The starting design was an 85-residue minibinder set against an extradiol ring-cleavage dioxygenase class III enzyme subunit B domain-containing protein from Alphaproteobacteria. It sat with its fourth and fifth strands on either side of a target strand, hydrogen bonding to that strand's backbone while its side chains reached nearby helices and loops. All structures and outcomes here came from modelling, and none was measured in the lab.

Target sequence: MHIGAGRVLAPLRDEGVVIVTSGMSFHNMRGYGDARFTEPSEHFDHWLSESVALEPAARDERLRAWESAPGARQSHPREEHLIPLFIAAGAADGPGEQIYRETVMKTVISGFAFA

Starting binder sequence: GPERRLYRDRDGDTVTLRSVVRPSPDAPEEVTIVRIRAEYLLKKGKNVLFFPPALPGEPLESPPGAPEPLPDDAPILFIPEALLQ

Co-folded model of the target and the binder:
């Protein structure tokens, strides 16, 4: 869905613009601080990290099916906080990598950079 | 459209991006802060980033009366989720 919106931004990179989107790789208000959500957040984080590293066409297809990923709805009961990742993926010309990974209130929160 | 103000500040190897967005005329302002190591913003060949906002409860400090931050080496387009509502 929002990957296409991110694609509109891609030409700015040719002008030397660095694009930074901000959102959460885990956003579940009832899951923060709850050890039962640690493993789901780790599973979803791993799935995200693998997905962003794929070549763009395969990556985008996997991200569109994110709801089927392990830990997906435990990590995101509502999708709105994950949307900025889709914007970034759409704006990218190449694969991503995880550049930030911290455990915050017993759940994994990550950041990614794309070529 | 949404009214927004963007600020950028660098303290050593950390860049702080701050966005103040009013999504609509009758909505409250939303403040988003991202703190990123400068090396990631300047990393060759990696110029699209997805990064979490600063943790809740961290002190939110702005330079007094200084909305325009320090000069930087590259233009940055900062898109907090508030602009995507």
């Amino acid at each position: 869905m929002h990957i296409g919106a991110g694609r509109v931004l891609a030409p700015l990179r040719d002008e030397g613009v660095v694009i930074v989107t901000s959102g959460m790789s885990f956003h579940n208000m009832r899951g923060y601080g709850d050890a039962r959500f640690t493993e789901p957040s780790e599973h979803f984080d791993h799935w995200l990290s693998e997905s962003v590293a794929l070549e763009p066409a395969a990556r985008d297809e996997r991200l569109r099916a994110w709801e089927s990923a392990p830990g997906a709805r435990q990590s995101h009961p509502r999708e709105e906080h994950l949307i900025p990742l889709f914007i970034a993926a759409g704006a990218a010309d190449g694969p991503g990598e995880q550049i930030y990974r911290e455990t915050v209130m017993k759940t994994v929160i990550s950041g990614f950079a794309f070529a | 459209g949404p009214e927004r103000r963007l600020y950028r500040d660098r303290d050593g190897d950390t860049v702080t991006l701050r966005s103040v967005v009013r999504p609509s005329p009758d909505a409250p302002e939303e403040v988003t802060i991202v703190r990123i190591r400068a090396e990631y913003l300047l990393k060759k060949g990696k110029n699209v980033l997805f990064f979490p906002p600063a943790l809740p409860g961290e002190p939110l400090e702005s330079p007094p009366g200084a909305p325009e931050p320090l000069p930087d080496d590259a233009p940055i387009l900062f898109i907090p989720e508030a602009l995507l509502q």

The shared target strand ran from Val18 to Ser22. The binder's fourth strand, Val48 to Phe51, also made backbone hydrogen bonds to target Phe112 and Phe114, while the fifth carried binder Leu77, Phe78 and Ile79. Each variant was compared with the baseline, meaning the best design up to that point.

## Variant 1: positions 48, 51, 52 and 79

Four binder mutations came together: Val48 to Trp, Phe51 to Gln, Pro52 to Met and Ile79 to Leu. Val48 had nestled among target Arg13, Ile19, Ala88, Ala91 and Phe114. Phe51 had rested on target Ile99 and Tyr100, Pro52 on Tyr100 and Ile109, and Ile79 on Thr21.

Predicted affinity was far lower, so the starting design remained the baseline. Trp48 and Gln51 only grazed the target and lost their predecessors' backbone hydrogen bonds. Met52 kept only target Tyr100, while Leu79 preserved the old contacts. Tryptophan may have been too bulky for its pocket and glutamine too polar for its patch, but neither was tested alone.

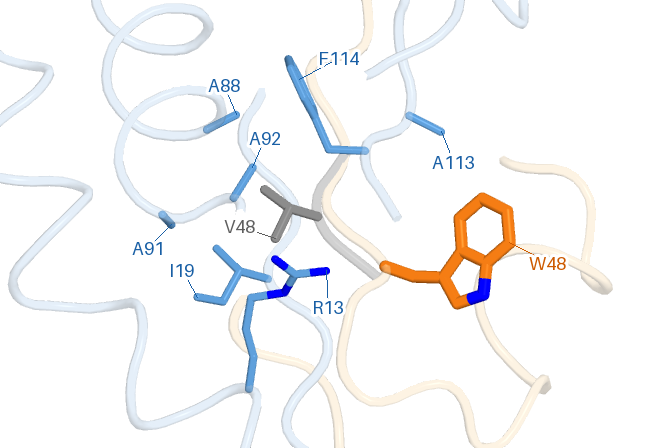
Binder Val48 to Trp near target Arg13, Ile19, Ala88 and Phe114, with the old side chain gray, the new one orange and target residues blue. Throughout, dashed lines are the polar contacts of just the one model drawn; the description keeps to bonds found in a majority of the models.

## Variant 2: position 53

Binder Pro53, in the loop after the fourth strand, was changed to Leu. It had lain against target Gly23 and Met24.

This variant underperformed in silico and was dropped. Leu53 reached only Met24, and binder Phe51 lost its hydrogen bond to target Ser22. Proline restricts the backbone, so removing it may have loosened the end of the strand.

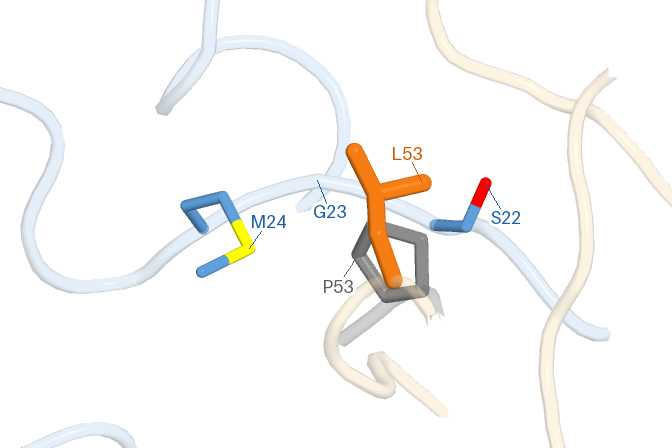
Binder Pro53 to Leu beside target Ser22, Gly23 and Met24.

## Variant 3: position 47

Just ahead of the fourth strand, binder Asn47 became Arg. The asparagine had hydrogen bonded to target Arg13, touched Val18 and made backbone bonds with Ile19 and Phe114.

The result was a far lower predicted affinity, and the baseline stood. The complex could not be modelled reliably, leaving no new contacts to interpret. A long, positive side chain beside target Arg13 would plausibly bring both crowding and repulsion.

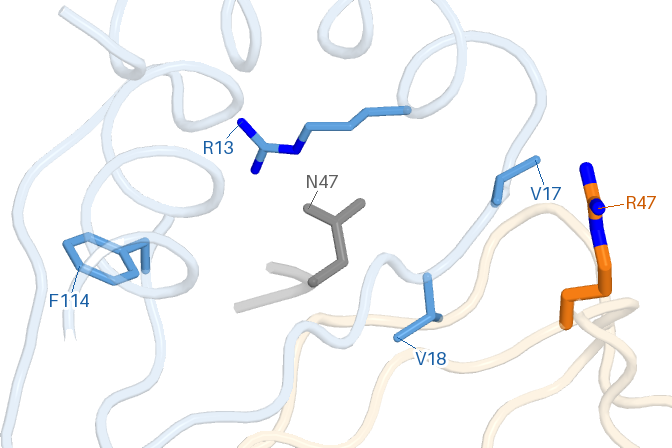
Binder Asn47 to Arg, overlaid on the earlier pose, with target Arg13, Val17, Val18 and Phe114.

## Variant 4: position 49

The mutation here was binder Leu49 to Asp, within the fourth strand. Leucine had contacted target Val20 and Ala113 while its backbone paired with Ile19 and Thr21.

The variant underperformed in silico by a wide margin and was discarded. The binder shifted, Asp49 merely brushed Val20, and its backbone pairing disappeared, as did the salt bridge from binder Lys46 to target Glu97. Burying a charge against hydrocarbon is costly, and aspartate is a poor strand former, so both effects probably contributed.

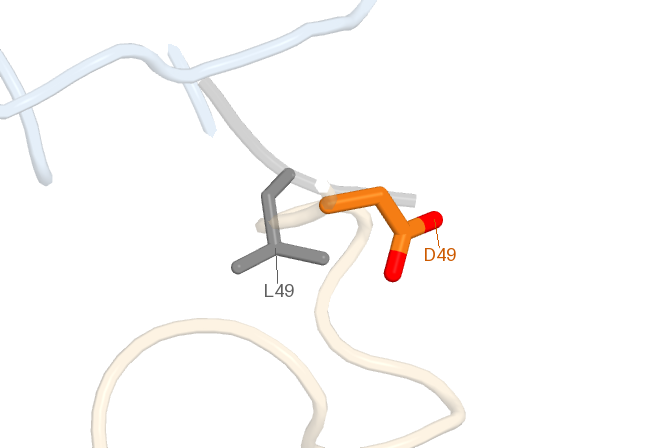
Binder Leu49 to Asp, with the old binder overlaid on the new pose and no target residue near enough to draw.

## Variant 5: position 4

Binder Arg4, a loop residue near the N-terminus with no persistent target contact, was replaced by Gln.

Predicted affinity was higher, making this the new baseline. Gln4 had no lasting contact either. Elsewhere, binder Glu81 picked up target Gly23, binder Asn47 lost its contact with target Val18, and the bridge from binder Lys46 to target Glu97 went away. These changes did not explain the gain.

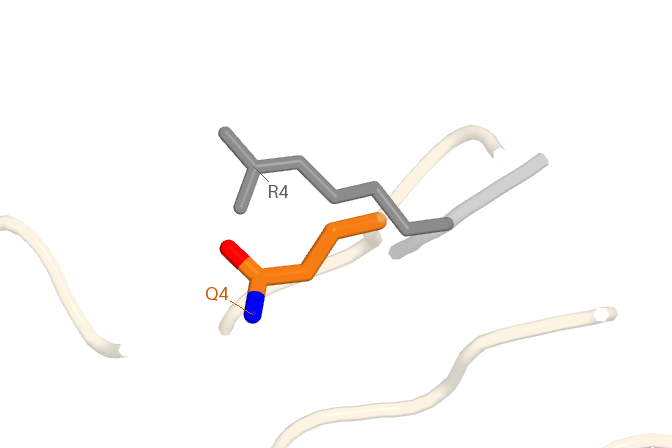
Binder Arg4 to Gln, with no target residue close enough to be shown.

## Variant 6: position 76

At the start of the fifth strand, binder Ile76 was shortened to Val. It had only skimmed target Val17, Val18 and Val20.

Predicted affinity was essentially unchanged, and the baseline was kept. Valine skimmed the same residues, suggesting that isoleucine's extra carbon had contributed little.

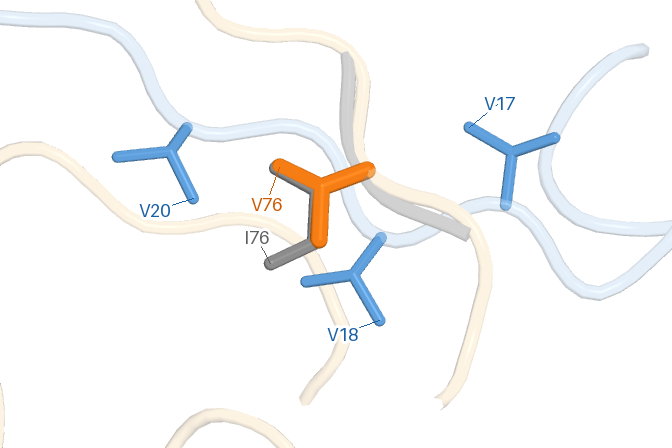
Binder Ile76 to Val next to target Val17, Val18 and Val20.

## Variant 7: position 43

This variant changed binder Lys43 to Arg. In the baseline, this loop lysine formed a salt bridge with target Glu97.

The two designs performed about equally in silico, so the mutation was not kept. Arg43 made the same bridge, and either positive group apparently served. Binder Phe51 lost a backbone bond to target Gly23 without evident cost.

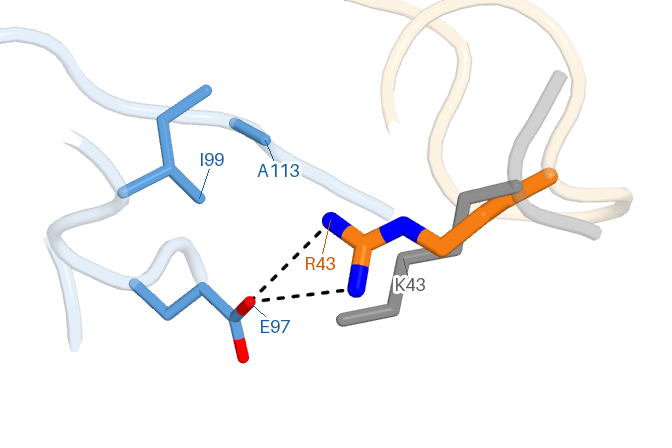
Binder Lys43 to Arg with target Glu97, Ile99 and Ala113.

## Variant 8: positions 48, 49, 76 and 77

Both pairing strands were mutated: Val48 to Thr, Leu49 to Ile, Ile76 to Val and Leu77 to Ala. Val48 had occupied the pocket by target Arg13, Ile19 and Ala88, and Leu49 had covered Val20 and Ala113. Ile76 had sat loosely by target Val20, while Leu77 had touched Leu9 and Ile19.

The combination outperformed the baseline in silico, and all four mutations were carried forward along with Gln4. Thr48 hydrogen bonded to target Arg13 and fitted against Ile19, Ala88 and Ala92. Ile49 kept leucine's contacts and added a hydrogen bond to target Thr21. Val76 settled onto target Val20, and Ala77 gave up its side-chain packing but stayed paired with Val18 and Val20.

Threonine has roughly valine's shape plus a hydroxyl, which plausibly suited a greasy pocket bordered by arginine. Threonine and isoleucine, both branched at the beta carbon, also favor strands. Still, the gain could not be assigned to any one mutation.

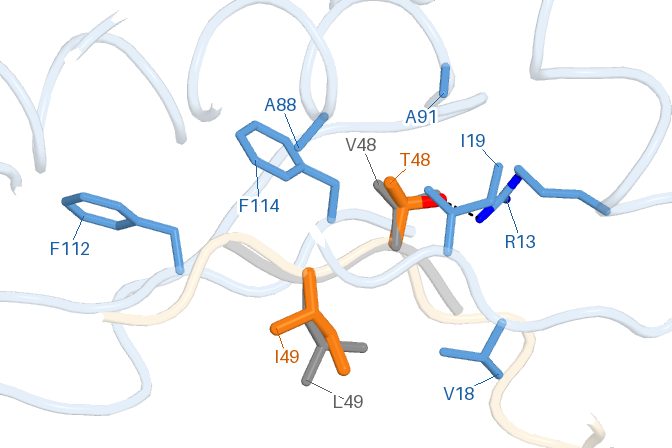
Binder Val48 to Thr and Leu49 to Ile among target Arg13, Ile19, Ala88 and Phe114.

## Variant 9: position 52

Binder Pro52, immediately after the fourth strand, was mutated to Gln. Its ring had leaned on target Tyr100 and Ile109.

Predicted affinity came out lower, and the baseline was retained. Gln52 made backbone hydrogen bonds with target Thr21 and Gly23 but lost both hydrophobic contacts, and binder Ile49 no longer touched target Ala113. The new bonds apparently did not make up for proline's fit and rigidity.

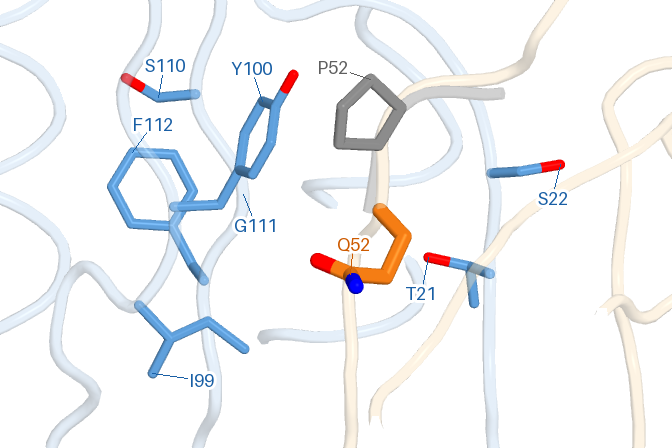
Binder Pro52 to Gln near target Thr21, Ser22, Ile99 and Tyr100.

## Variant 10: positions 50, 51, 53 and 79

The binder received Phe50 to Leu, Phe51 to Tyr, Pro53 to Phe and Ile79 to Val. Phe50 had reached target Gly23, Met24, Ser25, Pro84, Leu85 and Phe112. Phe51 had covered target Ile99 and Tyr100, Pro53 had touched Met24, and Ile79 had lain on Thr21.

In silico, this set underperformed severely and was set aside. No dependable binding arrangement emerged. Leucine may have underfilled the space left by Phe50, and replacing Pro53 had already been unfavorable once, but the four effects could not be separated.

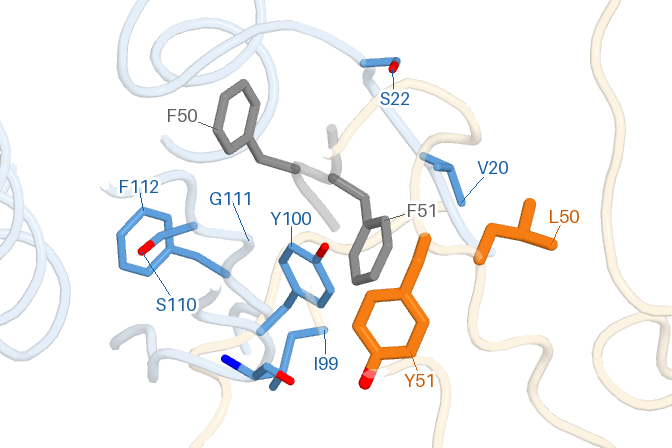
Binder Phe50 to Leu and Phe51 to Tyr, superimposed on the earlier pose, with target Val20, Ser22, Ile99, Tyr100 and Phe112.

## Variant 11: position 52

Binder Pro52, which contacted target Tyr100 and Ile109, was this time changed to Ile.

The variant had lower predicted affinity and was not adopted. Ile52 hydrogen bonded through its backbone to target Thr21 and Ser22 but did not recover proline's packing. Binder Thr48 lost its bond to target Arg13, and binder Lys46 brought its positive charge close to that arginine. Since polar and hydrophobic replacements both fell short, proline's shape probably mattered more than greasiness alone.

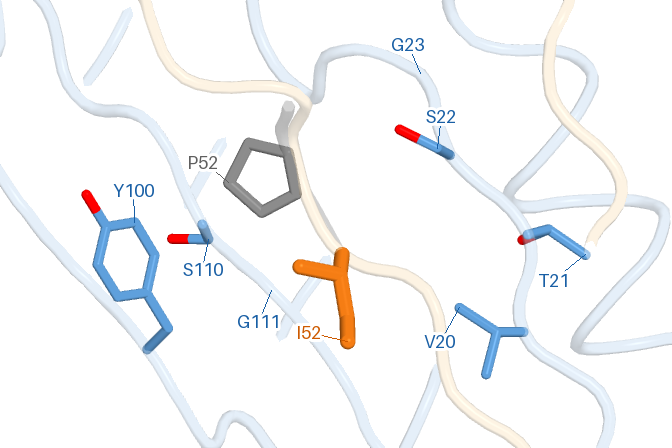
Binder Pro52 to Ile beside target Thr21, Ser22, Gly23 and Tyr100.

## Variant 12: positions 34, 40, 49 and 74

The binder mutations were Val34 to His, Tyr40 to Val, Ile49 to Leu and Ala74 to Glu. Val34, in the third strand, had grazed target Ser22. Loop residues Tyr40 and Ala74 had touched target Ile99 and Val18 respectively, and Ile49 had covered Val20 and Ala113.

Predicted affinity was much lower, leaving the baseline in place. His34, Val40 and Glu74 made no stable target contacts, whereas Leu49 reproduced isoleucine's. That cast suspicion on the other three, through lost packing or a disturbed binder fold, without singling one out. A restored salt bridge from binder Lys46 to target Glu97 did not rescue the variant.

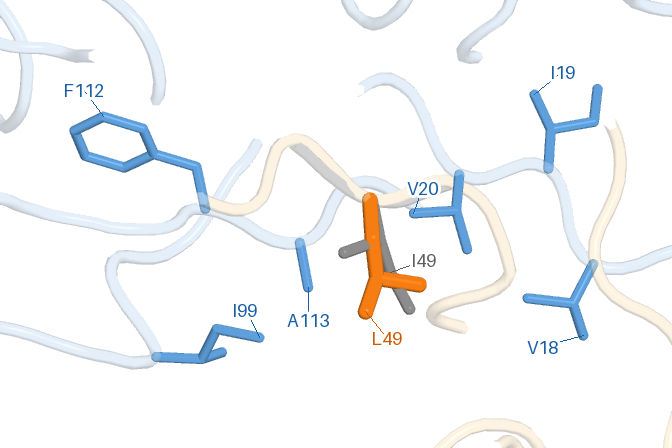
Binder Ile49 to Leu with target Val18, Ile19, Val20 and Ala113.

## Variant 13: position 51

Binder Phe51 was exchanged for Met. It had rested on target Ile99 and Tyr100, with backbone hydrogen bonds to Thr21 and Ser22.

Predicted affinity stayed about level, and Phe51 was kept. Met51 preserved those contacts and added a backbone bond to target Gly23, with small gains and losses elsewhere. The patch seemed to accept a sizeable hydrophobic group even without a ring.

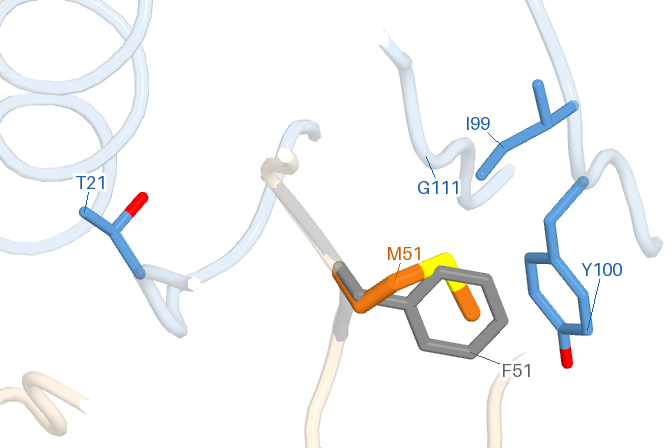
Binder Phe51 to Met near target Thr21, Ile99, Tyr100 and Gly111.

## Variant 14: position 17

In the second strand, binder Leu17 became Ile. The leucine had touched target Val20.

The variant roughly matched the baseline in silico and did not replace it. Ile17 had no consistent target contact, so this interaction was probably dispensable.

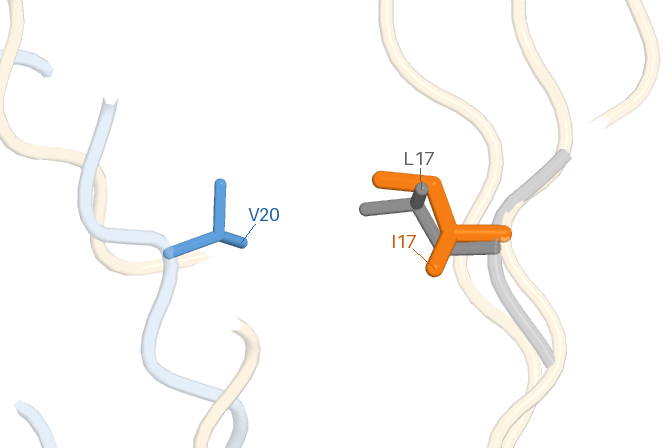
Binder Leu17 to Ile alongside target Val20.

## Variant 15: positions 48, 75, 77 and 81

This variant combined binder Thr48 to Pro, Pro75 to Arg, Ala77 to Leu and Glu81 to Asp. Thr48 had hydrogen bonded to target Arg13, and Pro75 had lain on Gly16 and Val17. Ala77 had paired with target Val18 and Val20, while Glu81 had touched Gly23 and bonded to His81.

It underperformed in silico, and none of the mutations was kept. Pro48 filled the pocket but lost the hydrogen bond to target Arg13, and Arg75 lost Gly16. Leu77 regained target Leu9, and Asp81 kept the bond to His81. Proline lacks both a hydroxyl and a backbone NH, so it may have suited this strand poorly, though its effect was not isolated.

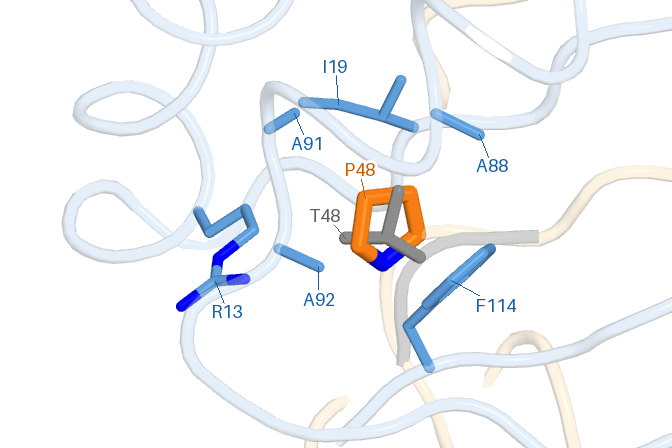
Binder Thr48 to Pro among target Arg13, Ile19, Ala88, Ala91, Ala92 and Phe114.

## Variant 16: position 79

Binder Ile79, in the fifth strand, was mutated to Leu. It had packed against target Thr21 and paired with the backbone of Val20 and Ser22.

There was no appreciable change in predicted affinity, and the baseline stayed. Leu79 kept all those contacts, and binder Leu84 gained one with target Thr21. The site apparently accommodated either isomer, making this mutation an unlikely cause of the drop in variant 1.

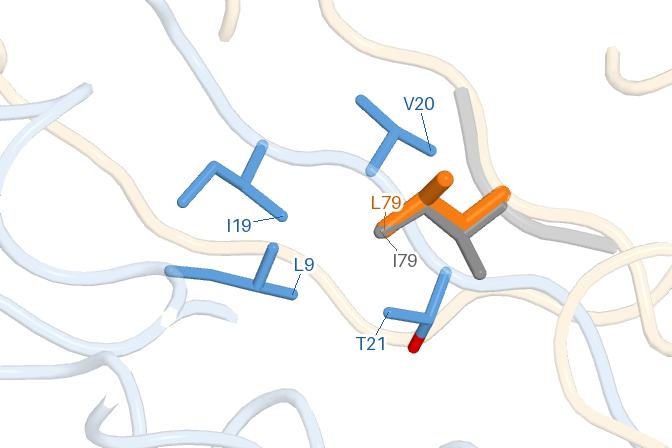
Binder Ile79 to Leu with target Leu9, Ile19, Val20 and Thr21.

## The best design and what the target wants

Variant 8 was the best overall, with a confidently modelled interface and a far higher predicted affinity than the start. It carried Arg4 to Gln, Val48 to Thr, Leu49 to Ile, Ile76 to Val and Leu77 to Ala.

Final binder sequence: GPEQRLYRDRDGDTVTLRSVVRPSPDAPEEVTIVRIRAEYLLKKGKNTIFFPPALPGEPLESPPGAPEPLPDDAPVAFIPEALLQ

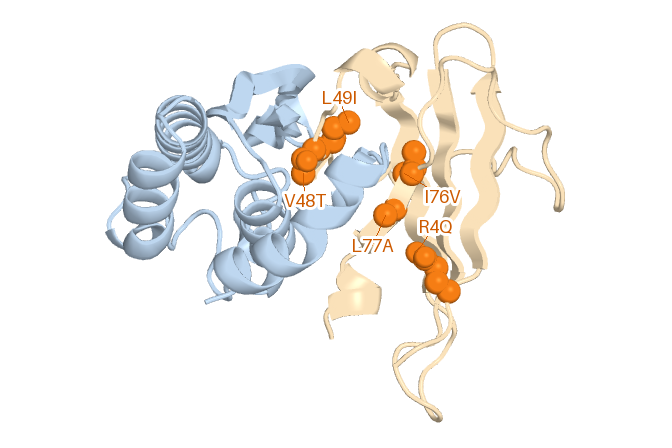
The final complex, with the target pale blue, the binder pale orange and side chains that differ from the start shown as orange spheres.

The predictions favored a binder that paired with both sides of the target's Val18 to Ser22 strand, using binder positions 48 to 51 and 77 to 79. They favored a compact residue at 48, with threonine able to bond to target Arg13, and Ile or Leu at 49 over target Val20. Binder Phe50 made broad contact around target Met24, Pro84 and Leu85, though it was never changed alone. Position 51 accepted Phe or Met against target Ile99 and Tyr100, position 79 accepted Ile or Leu, and alanine sufficed at 77. Gln was preferred to Arg at position 4 for reasons that stayed unclear.

The predictions disfavored arginine at binder position 47 beside target Arg13, aspartate at 49, and the tested replacements for Pro52 and Pro53. Trp or Pro at 48 appeared only in unfavorable combinations and warranted caution. Overall, the models favored intact strand pairing, snug hydrophobic side chains and two prolines where the fourth strand ended.